Tuning a minibinder against an anti-sigma B factor antagonist

The target is an anti-sigma B factor antagonist from Gammaproteobacteria.

Target sequence: MNEINNDREVMSFEGDMTIYTAESIKQDLFSEISKKKHIDVDLSDVSEFDTAGFQALIFGKKYASDSGIELRICGASEAVSEVFQLYGMSDVLESHHES

Starting binder: MKRLSKARRRELAVTLEEMEEMLPEIAEVFGWTEEEMRRRYRRAKKAFLETVKEQNAEDELLN

In silico complex, binder last:
């Protein structure tokens, strides 16, 4: 059993979260998860977001969960919110402080 | 959802179909039951199809 640091780390992404950047996004998430800190992902500066970007987040969140790390989304741009709305998941983005 | 181009409507429709195969994984990572995830999916699909229908009709009036 590993002890997990209760401190939280904020990761910010900006620009494109798409098929062209998904692998880089996954690698950045893996690196942060390996530090054994809980992660808040801020997507408020993301200008483009598609299915591949969403899949990278799901993959990262599953990897974090498997490692005992909580990964939460703490901010979302309009581009991100549009995709989450398409998936019926807008309330996930609103649960922290925006409605 | 804001007004979408016809190409974007088709792209998002494909995206929504691809999501259906991901529902168990999404439910797992967000801590929902598959039942809850499928309810979310059905609601979102209905809303999206209504949006597409409305925007297709608007395009017809503008053209």
């Amino acid at each position: 059993m590993n002890e997990i640091n209760n401190d939280r780390e904020v990761m910010s992404f900006e620009g494109d979260m798409t098929i062209y950047t998904a692998e880089s996004i996954k690698q950045d998430l893996f690196s942060e998860i390996s530090k054994k800190k809980h992660i808040d992902v801020d997507l408020s500066d993301v200008s483009e977001f598609d299915t591949a970007g969403f899949q990278a987040l799901i993959f990262g969140k599953k990897y974090a969960s498997d490692s005992g790390i909580e990964l939460r989304i703490c901010g979302a741009s309009e581009a991100v919110s549009e995709v989450f709305q398409l998936y019926g998941m807008s309330d996930v983005l609103e649960s922290h402080h925006e409605s | 959802m804001k007004r979408l181009s016809k190409a974007r409507r088709r792209e998002l429709a494909v995206t929504l179909e691809e999501m259906e195969e991901m529902l168990p994984e999404i439910a797992e990572v967000f801590g929902w039951t598959e039942e809850e995830m499928r309810r979310r999916y059905r609601r979102a699909k209905k809303a999206f199809l209504e949006t597409v229908k409305e925007q297709n009709a608007e395009d017809e009036l503008l053209n």

Every structure and binding outcome here is a computed prediction, untested by experiment.

1. What do the binder mutations V29W/R40T do? Result: They are predicted to weaken binding, so the starting design remains the incumbent. In that design, V29 rests against target K61 and K62, while R40 pairs with target D91 and hydrogen-bonds to the G88 backbone. The candidate cannot be placed reliably, but short, neutral threonine is unlikely to replace those arginine contacts.

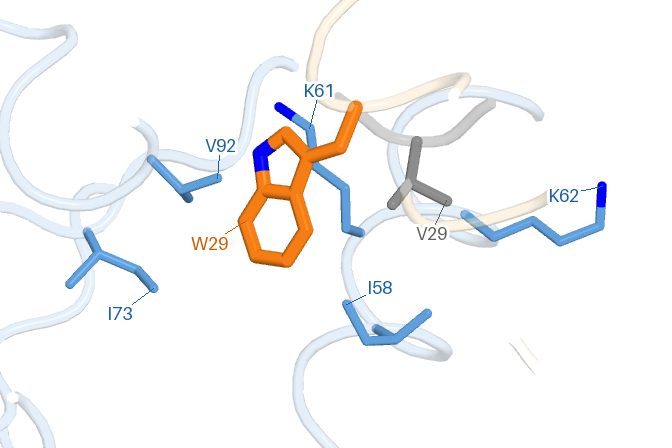
V29W near target I58, K61 and K62, with the old side chain gray, the new one orange and target residues blue. Dashes in these pictures mark polar contacts in a single prediction; the description keeps to bonds found in a majority of the models.

2. How does T15N/I26V fare? Result: This candidate is predicted to strengthen binding and becomes the incumbent. Binder position 15 leaves target L86 and Y87 to hydrogen-bond with T51, a natural partner for an amide. V26 keeps target F54 and M89 and adds I58, and binder M37 now meets target M89. Either mutation could be responsible.

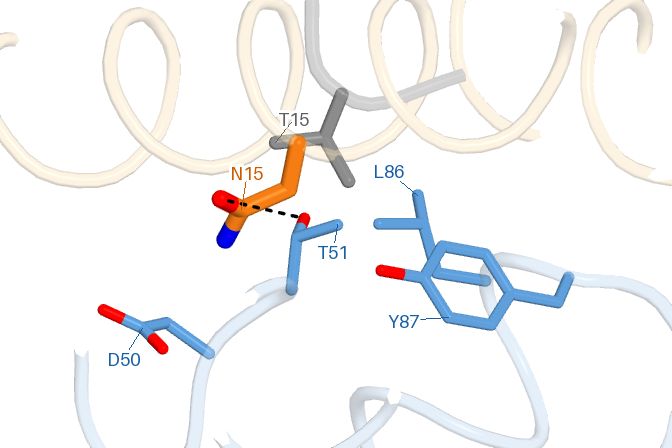
T15N beside target D50, T51, L86 and Y87.

3. What about F30N/Y41H? Result: Predicted binding weakens, and the incumbent stays. The binder's F30 ring covers target I58, K61, M89 and V92, whereas the smaller asparagine only grazes the last three. H41 gives up a faint contact with target Y87. Reduced nonpolar packing is a plausible cost.

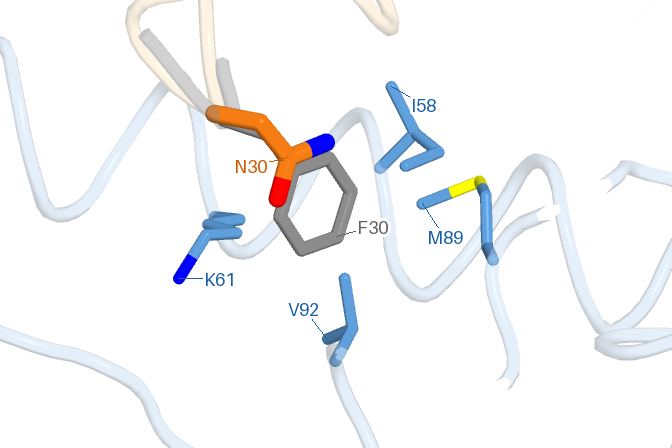
F30N among target I58, K61, M89 and V92.

4. Where does E25V/F30V land? Result: The pair is predicted to weaken binding and is dropped. Binder E25 lies against target I58 and K62, but V25 just brushes I58. V30 hardly reaches target M89 and V92, and binder R40 loses its backbone hydrogen bond. Valine is hydrophobic, but seems too short to maintain these contacts.

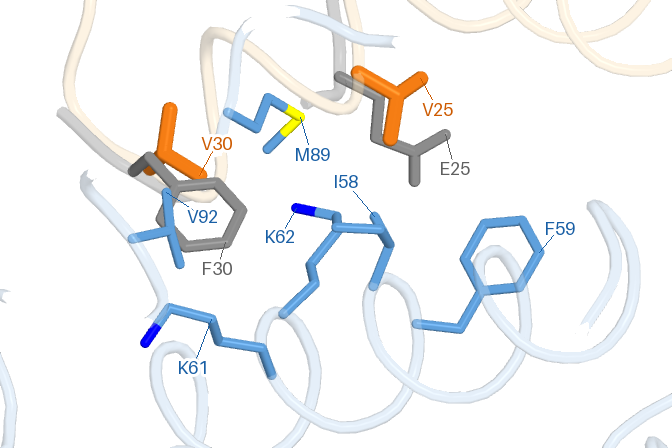
E25V/F30V with target I58, K61, K62, M89 and V92.

5. What follows from V26E/V29D? Result: Modelled binding weakens sharply, leaving the incumbent in place. Binder V26 sits on target F54, I58 and M89, and V29 on target I58, K61 and K62. No dependable pose emerges for the candidate, though burying a carboxylate at position 26 would probably be costly.

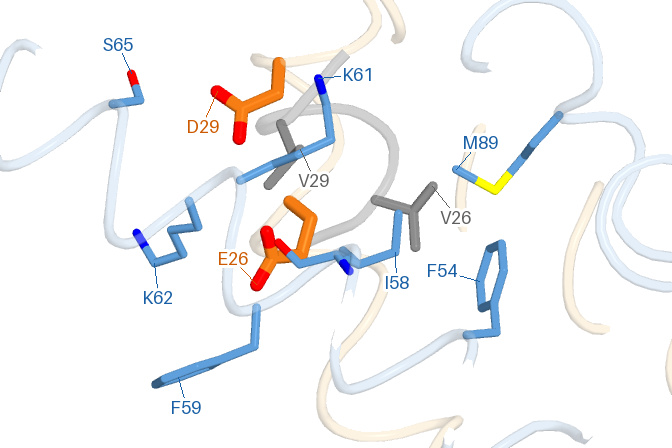
V26E/V29D with target F54, I58, K61, K62 and M89.

6. How does M37Q/A44I compare? Result: It is predicted to weaken binding greatly and is set aside. Binder M37 touches target M89, and A44 fits against target Y87. Glutamine adds polarity and isoleucine may crowd a tight spot, but the candidate's placement is too uncertain to check either idea.

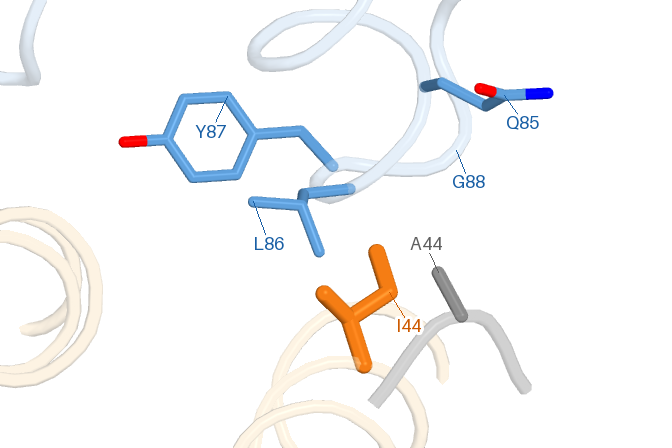
A44I beside target Q85, L86, Y87 and G88.

7. What happens with V26L/F30R? Result: Predicted binding is far weaker, so the incumbent holds. Both original binder residues touch target I58 and M89. Extra bulk at 26, or a positive charge near target K61, might disturb that fit, although there is no trustworthy pose to show it.

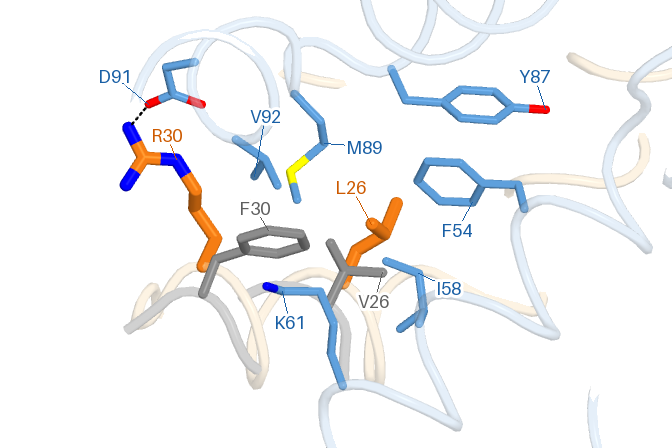
V26L/F30R with target F54, I58, K61 and M89.

8. And L16N/F30E? Result: These mutations are predicted to strengthen binding, and both carry forward. Binder E30 forms a salt bridge with target K61 while still touching M89, suggesting that this site accepts a complementary charge. N16 lets go of target L86, while the binder's first two residues gain contacts with target E78, E82 and Q85. Credit cannot be assigned to one change.

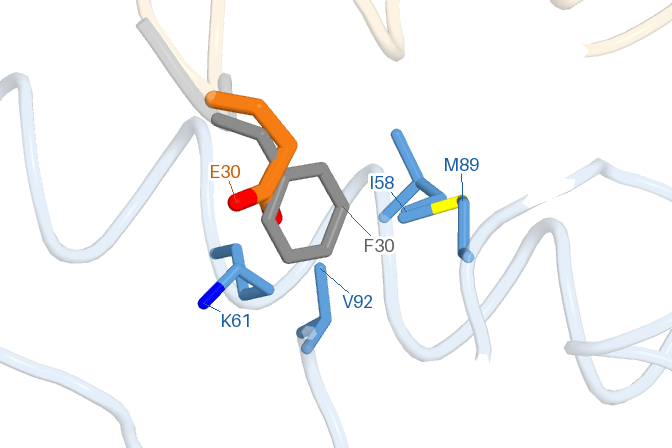
F30E among target I58, K61, M89 and V92.

9. What is the effect of R8Y/N16H? Result: Binding is predicted to weaken substantially, and neither mutation stays. Binder R8 forms a salt bridge with target E82 and hydrogen-bonds to the F49 and A79 backbones, whereas binder N16 has no stable partner. The new pose is unresolved, but losing arginine looks the likelier cause.

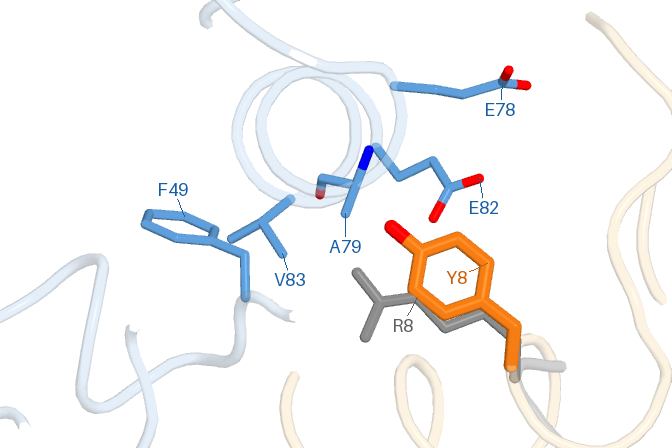
R8Y, laid onto the earlier design's pose, near target F49, A79 and E82.

10. How does V29E/R40K perform? Result: Computed binding weakens steeply, and the incumbent remains. Glutamate might seem suited to target K61 and K62, but binder V29 also covers the target's nonpolar I58. Lysine keeps R40's charge without the branched head that can engage target G88 and D91 together. With no reliable pose, both explanations are tentative.

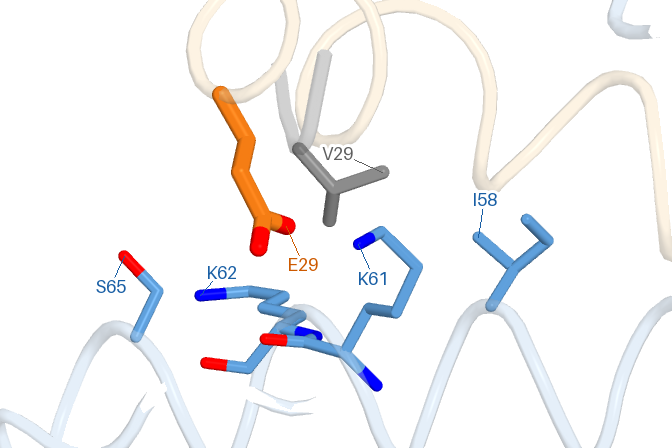
V29E near target I58, K61, K62 and S65.

11. What does L4Q/R40M bring? Result: It is predicted to weaken binding severely and is discarded. In the incumbent, L4 touches target E82, and R40 holds target G88 and D91. The candidate's contacts are uncertain, but methionine can supply neither arginine's charge nor its hydrogen-bond donors.

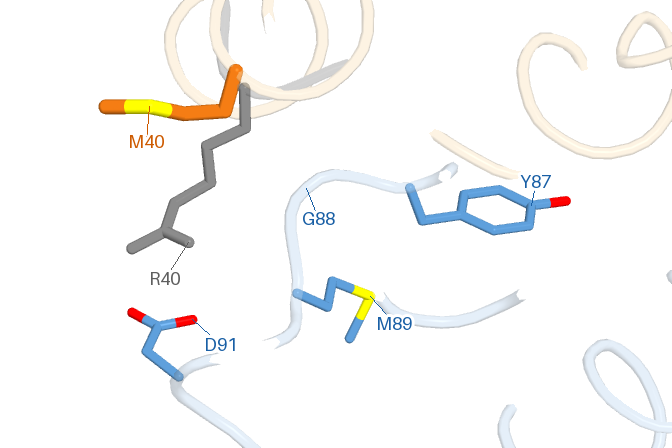
R40M, laid onto the earlier design's pose, near target G88 and D91.

12. What comes of N15M/N16L? Result: Predicted binding strengthens, making this the incumbent. Neither asparagine has a lasting contact by this stage. Binder M15 now lies against target D50 and V83 and makes a backbone hydrogen bond with Y87, while L16 regains target L86. Binder E18 also bonds to target T51. Better coverage of nonpolar surface probably contributes.

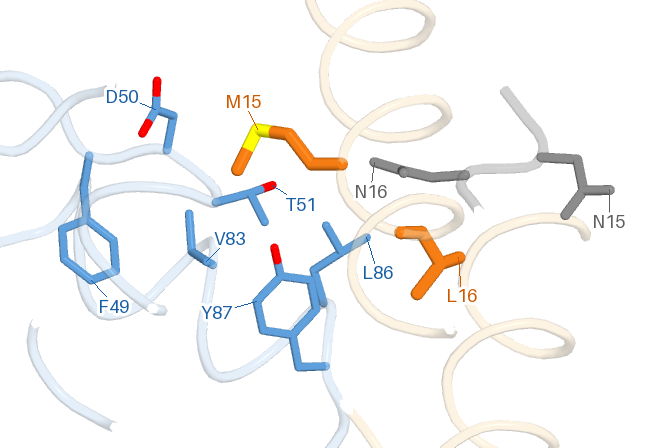
N15M/N16L, with the old binder laid onto the new pose, near target D50, V83, L86 and Y87.

13. How about V26F/W32Y? Result: The candidate is predicted to weaken binding and is not kept. Binder F26 adds target V92 to its contacts, but Y32 gives up tryptophan's hold on target M89 and V92 and only skims D91. Binder E30 also slips off target M89. These losses may outweigh the new packing.

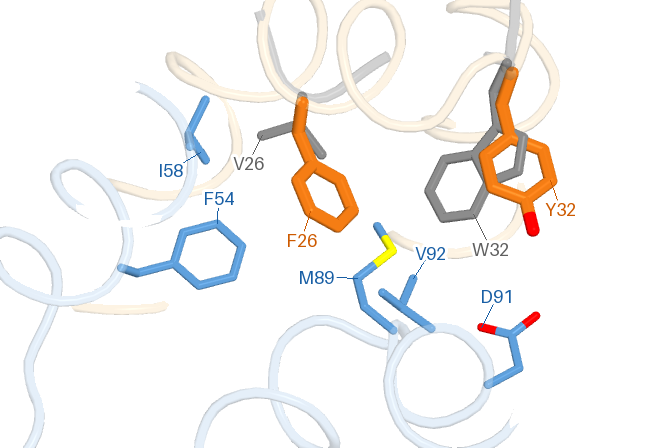
V26F/W32Y with target F54, I58, M89, D91 and V92.

14. What does M1L/M15N do? Result: Modelled binding is much weaker, so the incumbent stands. Binder N15 trades methionine's contacts with target D50, V83 and Y87 for a hydrogen bond to T51, and L1 scarcely reaches target Q85. Asparagine accompanies a gain over threonine in candidate 2, but here it may displace something more useful.

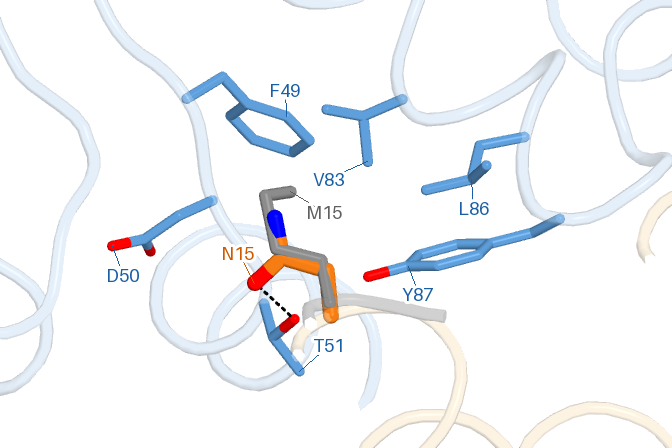
M15N near target D50, T51, V83 and Y87.

15. Where does M1N/E30M stand? Result: It is predicted to strengthen binding and takes over as incumbent. Binder M30 lies against target K61, M89 and V92 without glutamate's salt bridge, and binder M37 returns to target M89. Binder N1 and E28 lose target Q85 and K62, respectively. A flexible nonpolar chain may suit the patch, though the contacts alone do not explain the gain.

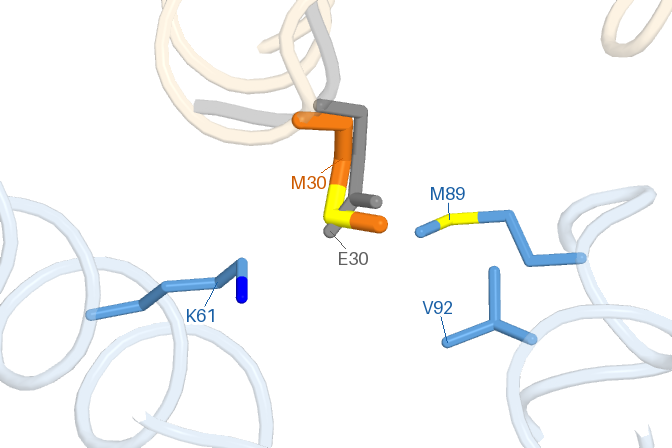
E30M beside target K61, M89 and V92.

16. What happens with R8S/M30W? Result: Binding is expected to weaken, and the incumbent is retained. Binder W30 spreads further, adding target I58 and F84, but S8 loses the salt bridge to target E82 and M15 loses its bond to target Y87. Those losses could mask a benefit from tryptophan.

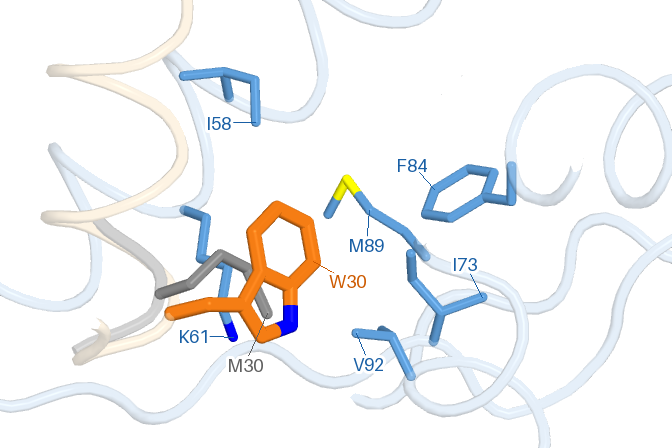
M30W among target I58, K61, F84, M89 and V92.

17. How does M15I/M19E fare? Result: The pair is predicted to weaken binding and is left out. Binder I15 keeps target D50 and V83 and adds L86, but lacks the backbone bond with Y87. E19 exchanges target F54 for L86 while staying on Y87, possibly paying to put a charge against nonpolar surface.

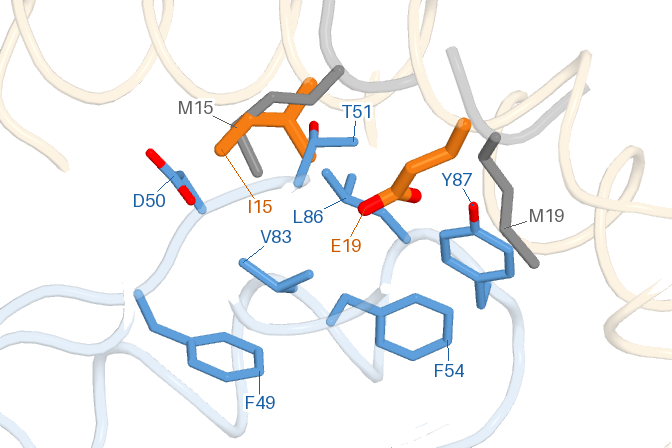
M15I/M19E with target D50, F54, V83, L86 and Y87.

The best design overall is candidate 15, which differs from the start by M1N/T15M/I26V/F30M. It has a confidently modelled interface and is predicted to bind far more strongly than the starting binder.

Final binder: NKRLSKARRRELAVMLEEMEEMLPEVAEVMGWTEEEMRRRYRRAKKAFLETVKEQNAEDELLN

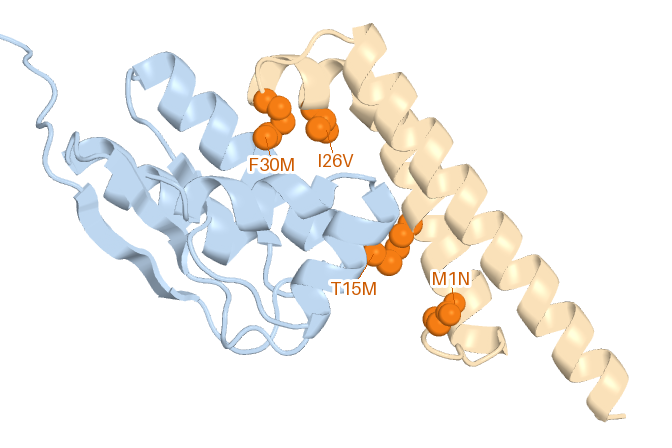
The final complex, with the target pale blue, the binder pale orange and side chains that differ from the start as orange spheres.

What does this target want from a binder? Mutations come in pairs throughout, so preferences at single positions are inferences. The predictions favor a nonpolar face along the binder's first helix. L12, M15, L16 and M19, joined by F48 from the second helix, cover the target surface around V83, L86 and Y87. Binder M22, V26, V29 and M30, with W32 and M37, cover the target patch around F54, I58, K61, M89 and V92. Polar anchors complete the fit: binder R8 to target E82, binder E18 to target T51, and binder R40 to target G88 and D91.

On the binder, the predictions favor keeping both arginines, methionine at 15, valine at 26 and 29, tryptophan at 32 and a small residue at 44. Position 30 fares best with methionine, though it accepts glutamate beside the target's lysine. They argue against asparagine, valine or arginine at 30, and against acidic side chains at 19, 26 and 29.